The target is an ATPase from Actinomycetes, and the sequence used here may be a single domain of it.

Target sequence: MNGGELSVTTPGEREIVLTRSFDAPRHLVFRALTTPELLKRWLGARGWNLVGCEIDLRVGGRWRFVHRGPDGSEMAHGGVYQEVIEPSRLIYTEMFDNQSYEGESLITQLLVEERGMTTLTSSVLYASQEARDTVLQYPMARGVSQSYERLDTVLADLRNRQGDTT

Starting design, an 89-residue minibinder: MYENMSPEEKKKYRKLQRKVAKLILEYFQKAEAEAPEDDEEVEKLVDILGFLPQYYGFLADKLLEEKAGKGPVTEEDVKEHLKRFLRGE

The site on the target combines nonpolar and aromatic side chains (W48, M75, F96, Y101, V135, Y138, M140) with charged ones (R46, D71, E102, R142) and a polar loop stretch from N98 to S100. The binder meets it with helices 1, 2 and 3, the loop from G50 to L52, and F85 on helix 4. All structures and effects on binding are computed predictions, not measurements.

## Variant 1: Y56R + F85R

The predicted verdict on Y56R + F85R is detrimental. On binder helix 3, Y56 lies against target Y138 and P139, whereas arginine hydrogen-bonds to the target's T134 backbone. Binder R85 forms a salt bridge with target D71 but gives up the phenylalanine's contact with W48 and P70. The polar gains apparently do not repay the lost packing, though neither mutation is isolated.

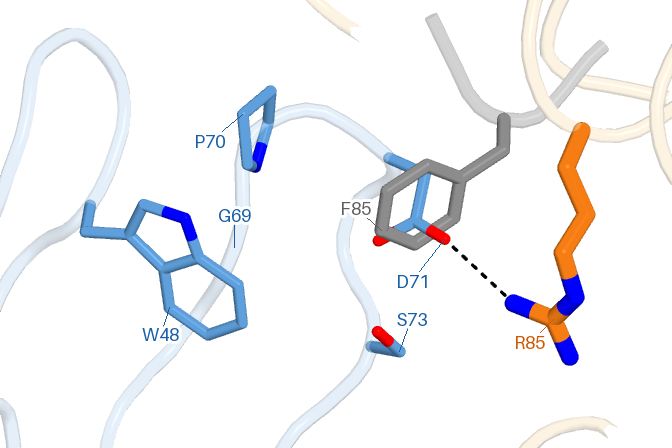
F85R near target W48, P70 and D71, with the old side chain in gray, the new one in orange and target residues in blue. In every panel, a dashed line is a polar contact in that particular model; the description keeps to bonds found in a majority of the models.

## Variant 2: L52G + Y56P

Modelling L52G + Y56P suggests poorer binding. Binder loop position 52 loses target F96, and P56 keeps target Y138 but not P139. The pose shifts, perhaps because glycine loosens the loop or proline strains helix 3.

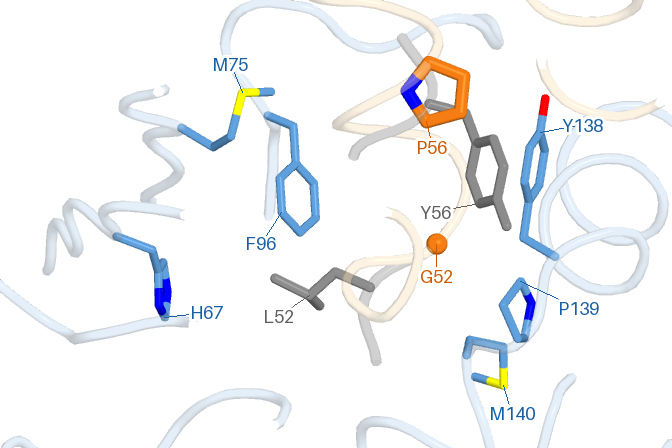
L52G + Y56P near target F96, Y138, P139 and M140.

## Variant 3: L52R

L52R registers no predicted change from the working design and is not kept. Arginine rests against target F96 as leucine does, so its aliphatic stem may be an adequate substitute.

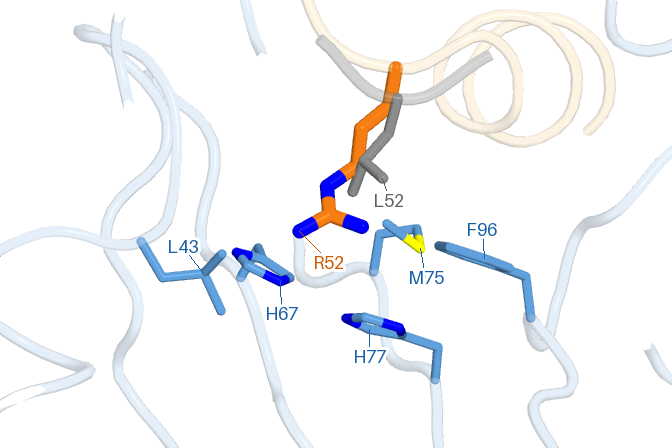
L52R near target H67, M75 and F96.

## Variant 4: R14D

For R14D, predicted affinity falls. On binder helix 1, R14 forms a salt bridge with target E102 and hydrogen-bonds to the target backbone at Q99 and Y101. Aspartate makes no lasting contact, probably because it is too short and shares the charge of E102.

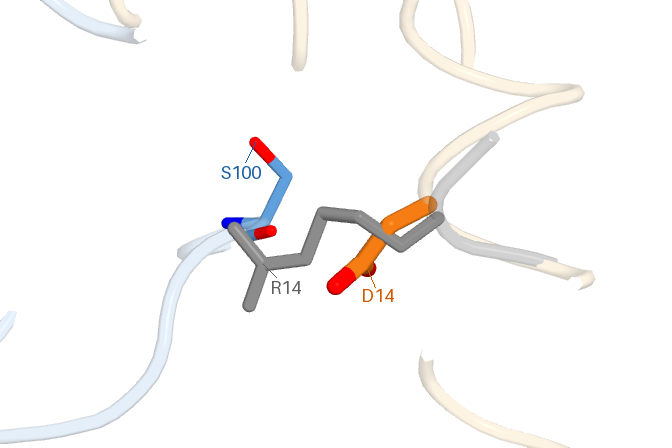
R14D near target S100, with the old binder laid onto the new pose.

## Variant 5: A21V

What A21V produces is much weaker predicted binding. Alanine on binder helix 1 only grazes target Y138. Valine presses against it, and binder Q17 loses its hydrogen bond to the target's N98 backbone. The branched side chain may be too bulky to let the helix settle.

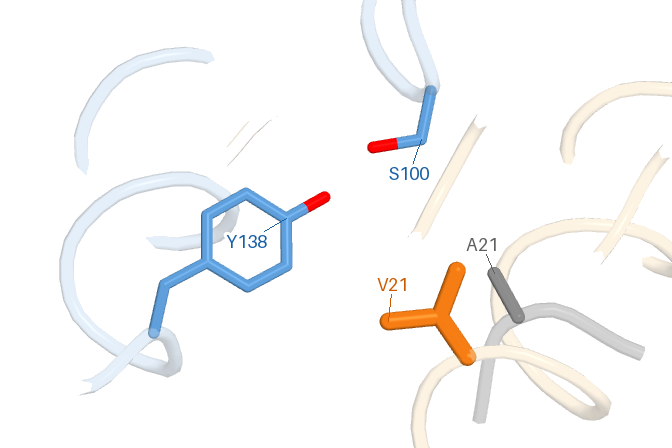
A21V near target S100 and Y138.

## Variant 6: L25I + F85Q

The computed verdict on L25I + F85Q is strongly detrimental. On binder helix 1, I25 reaches target P139 as well as Y138. Binder Q85 hydrogen-bonds to target D71 but loses W48 and P70, and binder I48 also loses its packing with target W48. Uncovering that tryptophan may contribute, as may isoleucine's branching within a helix.

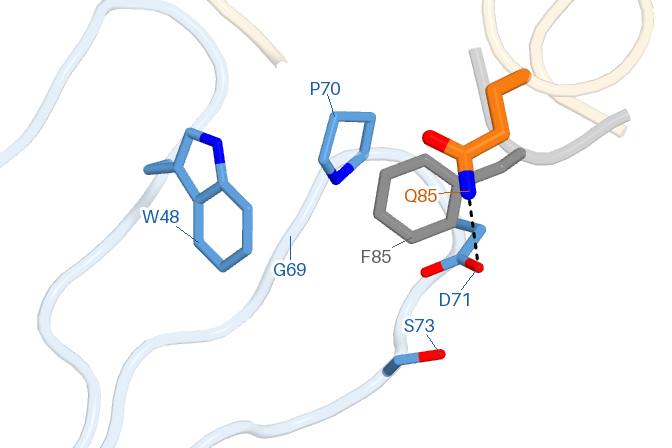
F85Q near target W48, P70 and D71.

## Variant 7: Q54E

Q54E is a predicted improvement and becomes the working design. Both side chains, on binder helix 3, sit against target F96 and Y101 and hydrogen-bond to Y101. A carboxylate may accept that bond more strongly than an amide of similar shape, but the contacts alone do not explain the gain.

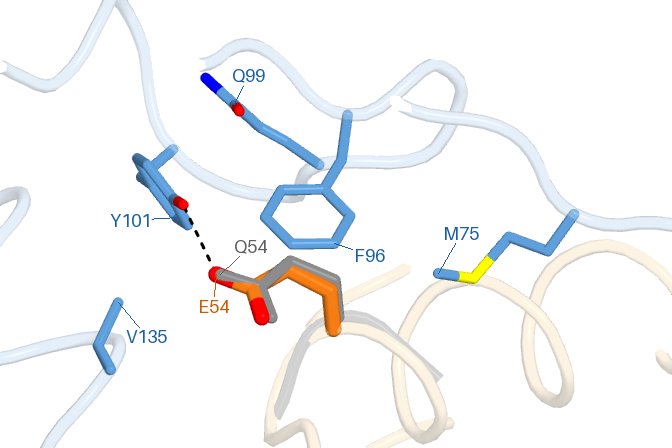
Q54E near target F96 and Y101.

## Variant 8: K62L + F85S

For K62L + F85S, expected affinity stays level, and the pair is not kept. On binder helix 3, L62 loses the lysine's salt bridge with target D71. Binder S85 retains contact with that aspartate but not with target W48, G69 or P70. New salt bridges, from binder R18 to target E130 and binder D47 to target R142, may compensate. In this combination at least, the ring at position 85 is dispensable.

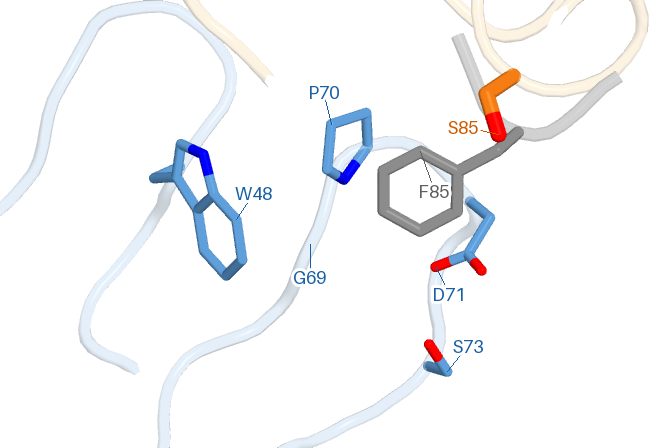
F85S near target W48, P70 and D71.

## Variant 9: E43D

E43D produces much weaker modelled binding. Glutamate on binder helix 2 scarcely reaches target R46, whereas aspartate forms a salt bridge with it, so the local contacts do not account for the loss. Binder D47 and I48 both lose target A45, and aspartate's lower helix propensity may unsettle this segment.

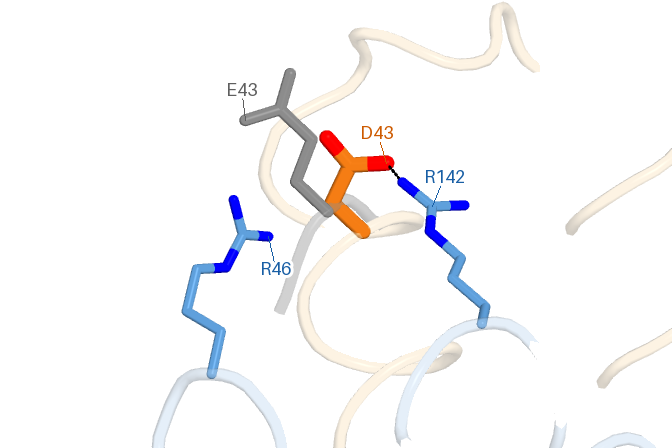
E43D near target R46 and R142.

## Variant 10: G57Y

G57Y is predicted to be detrimental. Glycine on binder helix 3 just brushes target N98, while tyrosine hydrogen-bonds to target S100 and leans on Y138. Meanwhile binder A21 loses target Y138 and binder L25 loses target P139, suggesting that the new ring displaces helix 1 packing.

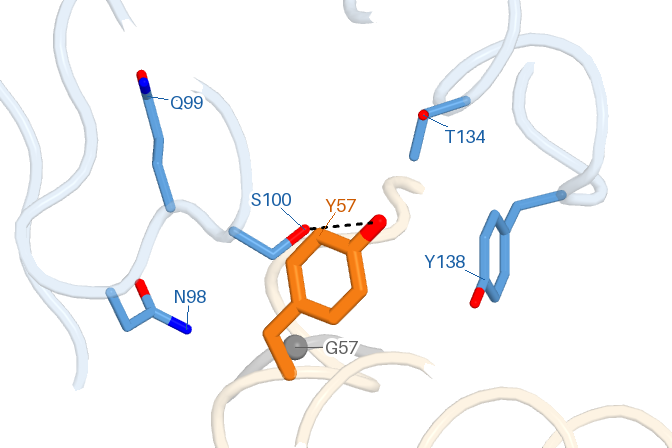
G57Y near target N98, S100 and Y138.

## Variant 11: L25A + K44M

Modelling L25A + K44M points to poorer binding. Binder A25 keeps target Y138 but no longer reaches P139. Position 44, on binder helix 2, has only marginal contact with target R46 either way. The trimmed leucine is the more visible cause, though losing the lysine could also matter.

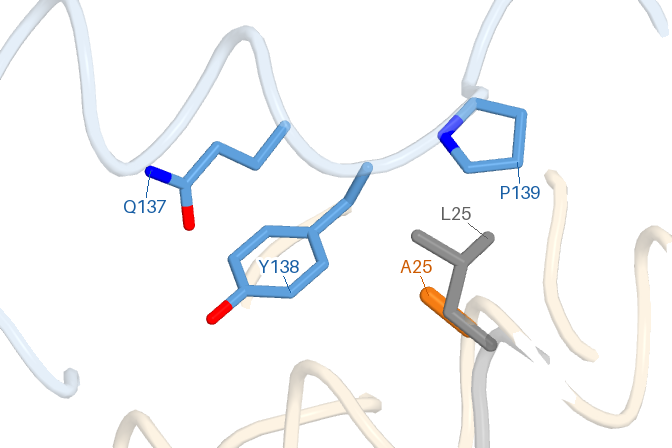
L25A near target Q137, Y138 and P139.

## Variant 12: D61A + L86A

D61A + L86A is a computed improvement on the working design, and both mutations are carried forward with Q54E. On binder helix 3, A61 still touches target N98 without the aspartate's hydrogen bond. On helix 4, position 86 goes from a glancing contact with target P70 to no steady one.

Elsewhere, binder R18 gains a salt bridge with target E130, and binder V46 and D47 gain backbone hydrogen bonds to target R142 and W48, respectively, while a few other contacts go. Alanine may stabilize the helices or ease their seating, but the credit cannot be divided.

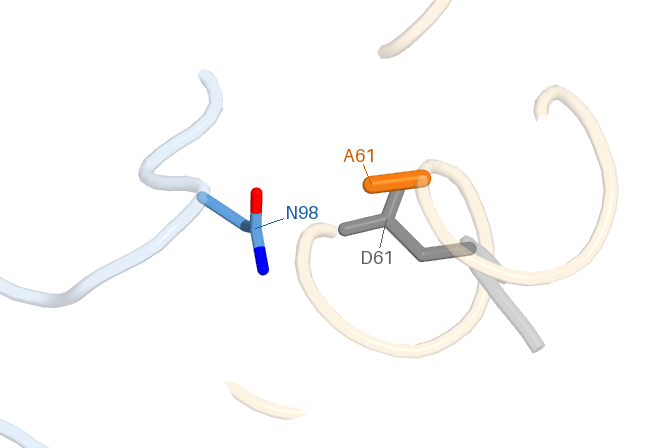
D61A beside target N98.

## Variant 13: K22R + E43R

For K22R + E43R, predicted affinity stays level, and the working design stands. Position 22 on binder helix 1 remains at the fringe of target Y138. Binder E43, which now has a salt bridge with target R46, gives way to a like charge beside it. The lack of a net penalty suggests that this bridge contributes little.

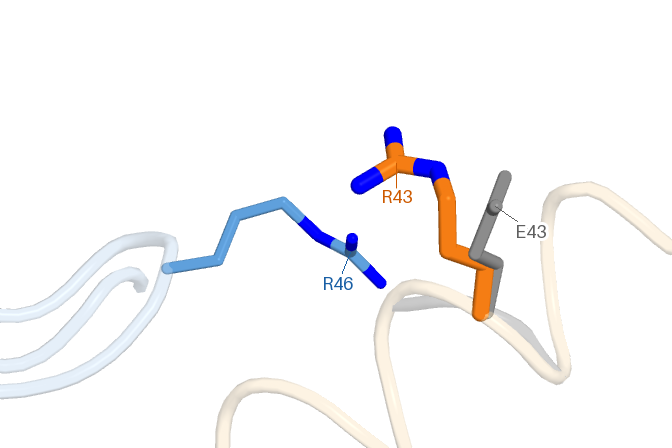
E43R beside target R46.

## Variant 14: P53I + E54A

What P53I + E54A produces is much weaker predicted binding, and the binder cannot be placed reliably, so its new contacts are unknown. In the working design, P53 opens helix 3 against target V135 and M140, and binder E54 engages target F96 and Y101. The pair probably anchors the interface, although either mutation could be responsible.

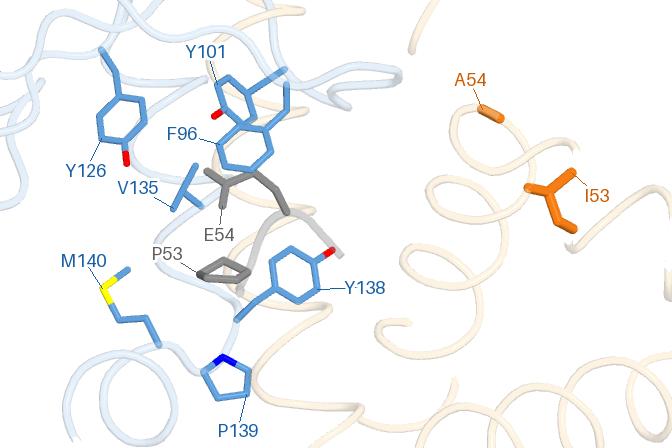
P53I + E54A laid onto the earlier design's pose, near target F96, Y101, V135 and M140.

## Variant 15: D47Q

The predicted verdict on D47Q is detrimental. Aspartate on binder helix 2 forms salt bridges with target R46 and R142. Glutamine stays against R46 but loses both bridges and the backbone hydrogen bond to target W48, which suggests that this basic patch favors a negative charge here.

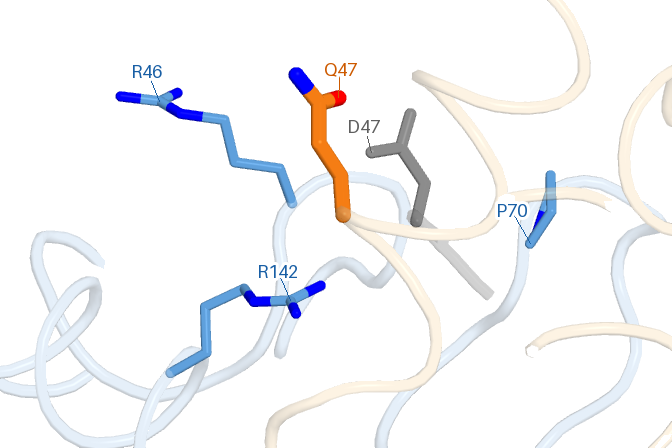
D47Q near target R46 and R142.

## Variant 16: Q17M + R18Y

Modelling Q17M + R18Y suggests poorer binding. On binder helix 1, M17 lies along target N98 to S100 but lacks the glutamine's hydrogen bond to the N98 backbone. Binder Y18 hydrogen-bonds to target Q137, giving up the arginine's bond to the S100 backbone and its salt bridge with E130. The new contacts seem a poor exchange for that polar network.

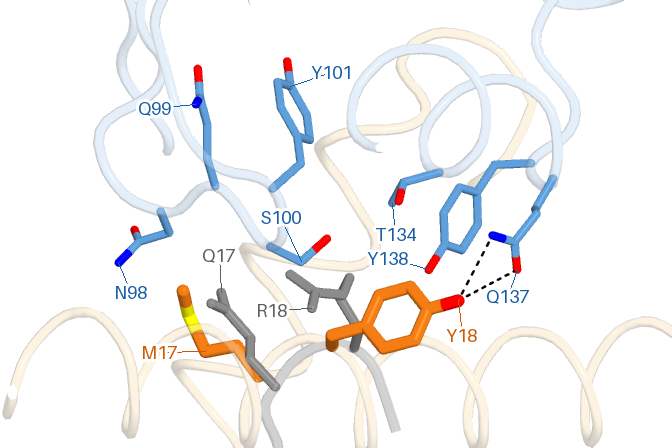
Q17M + R18Y near target N98, S100, T134 and Q137.

## The final design

The best design is Q54E + D61A + L86A, from variant 12. It is predicted to bind far better than the starting design, with a confidently modelled interface.

Final sequence: MYENMSPEEKKKYRKLQRKVAKLILEYFQKAEAEAPEDDEEVEKLVDILGFLPEYYGFLAAKLLEEKAGKGPVTEEDVKEHLKRFARGE

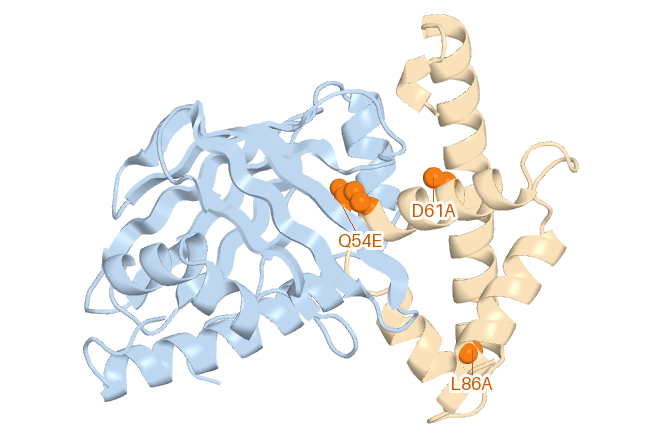
The whole final complex, with the target in pale blue, the binder in pale orange and the side chains that differ from the start as orange spheres.

## What the target wants

The predictions favor a core at the start of binder helix 3: proline at 53 against target V135 and M140, and glutamate at 54 bonded to target Y101. Around it, binder Y56 covers target Y138 and P139, and both paired variants that replace it fare worse. Binder position 52 accepts leucine or arginine against target F96. Binder F51, Y55 and F58 add aromatic packing but are untested.

Around this core, the predictions favor arginine at binder position 14 for target E102, aspartate at 47 for target R46 and R142, and the binder's Q17 and R18 together for the target's polar loop and E130. Alanines at binder positions 61 and 86 help as a pair. Leucine at 25 is the safer choice, while binder positions 22, 62 and 85 tolerate change in some combinations.

The predictions argue against added bulk at binder positions 21 and 57, near target Y138, and against aspartate at 43, where arginine is tolerated alongside K22R. A21V, G57Y and E43D each add a local contact while others disappear, so a new contact is best judged by what happens to the rest of the interface.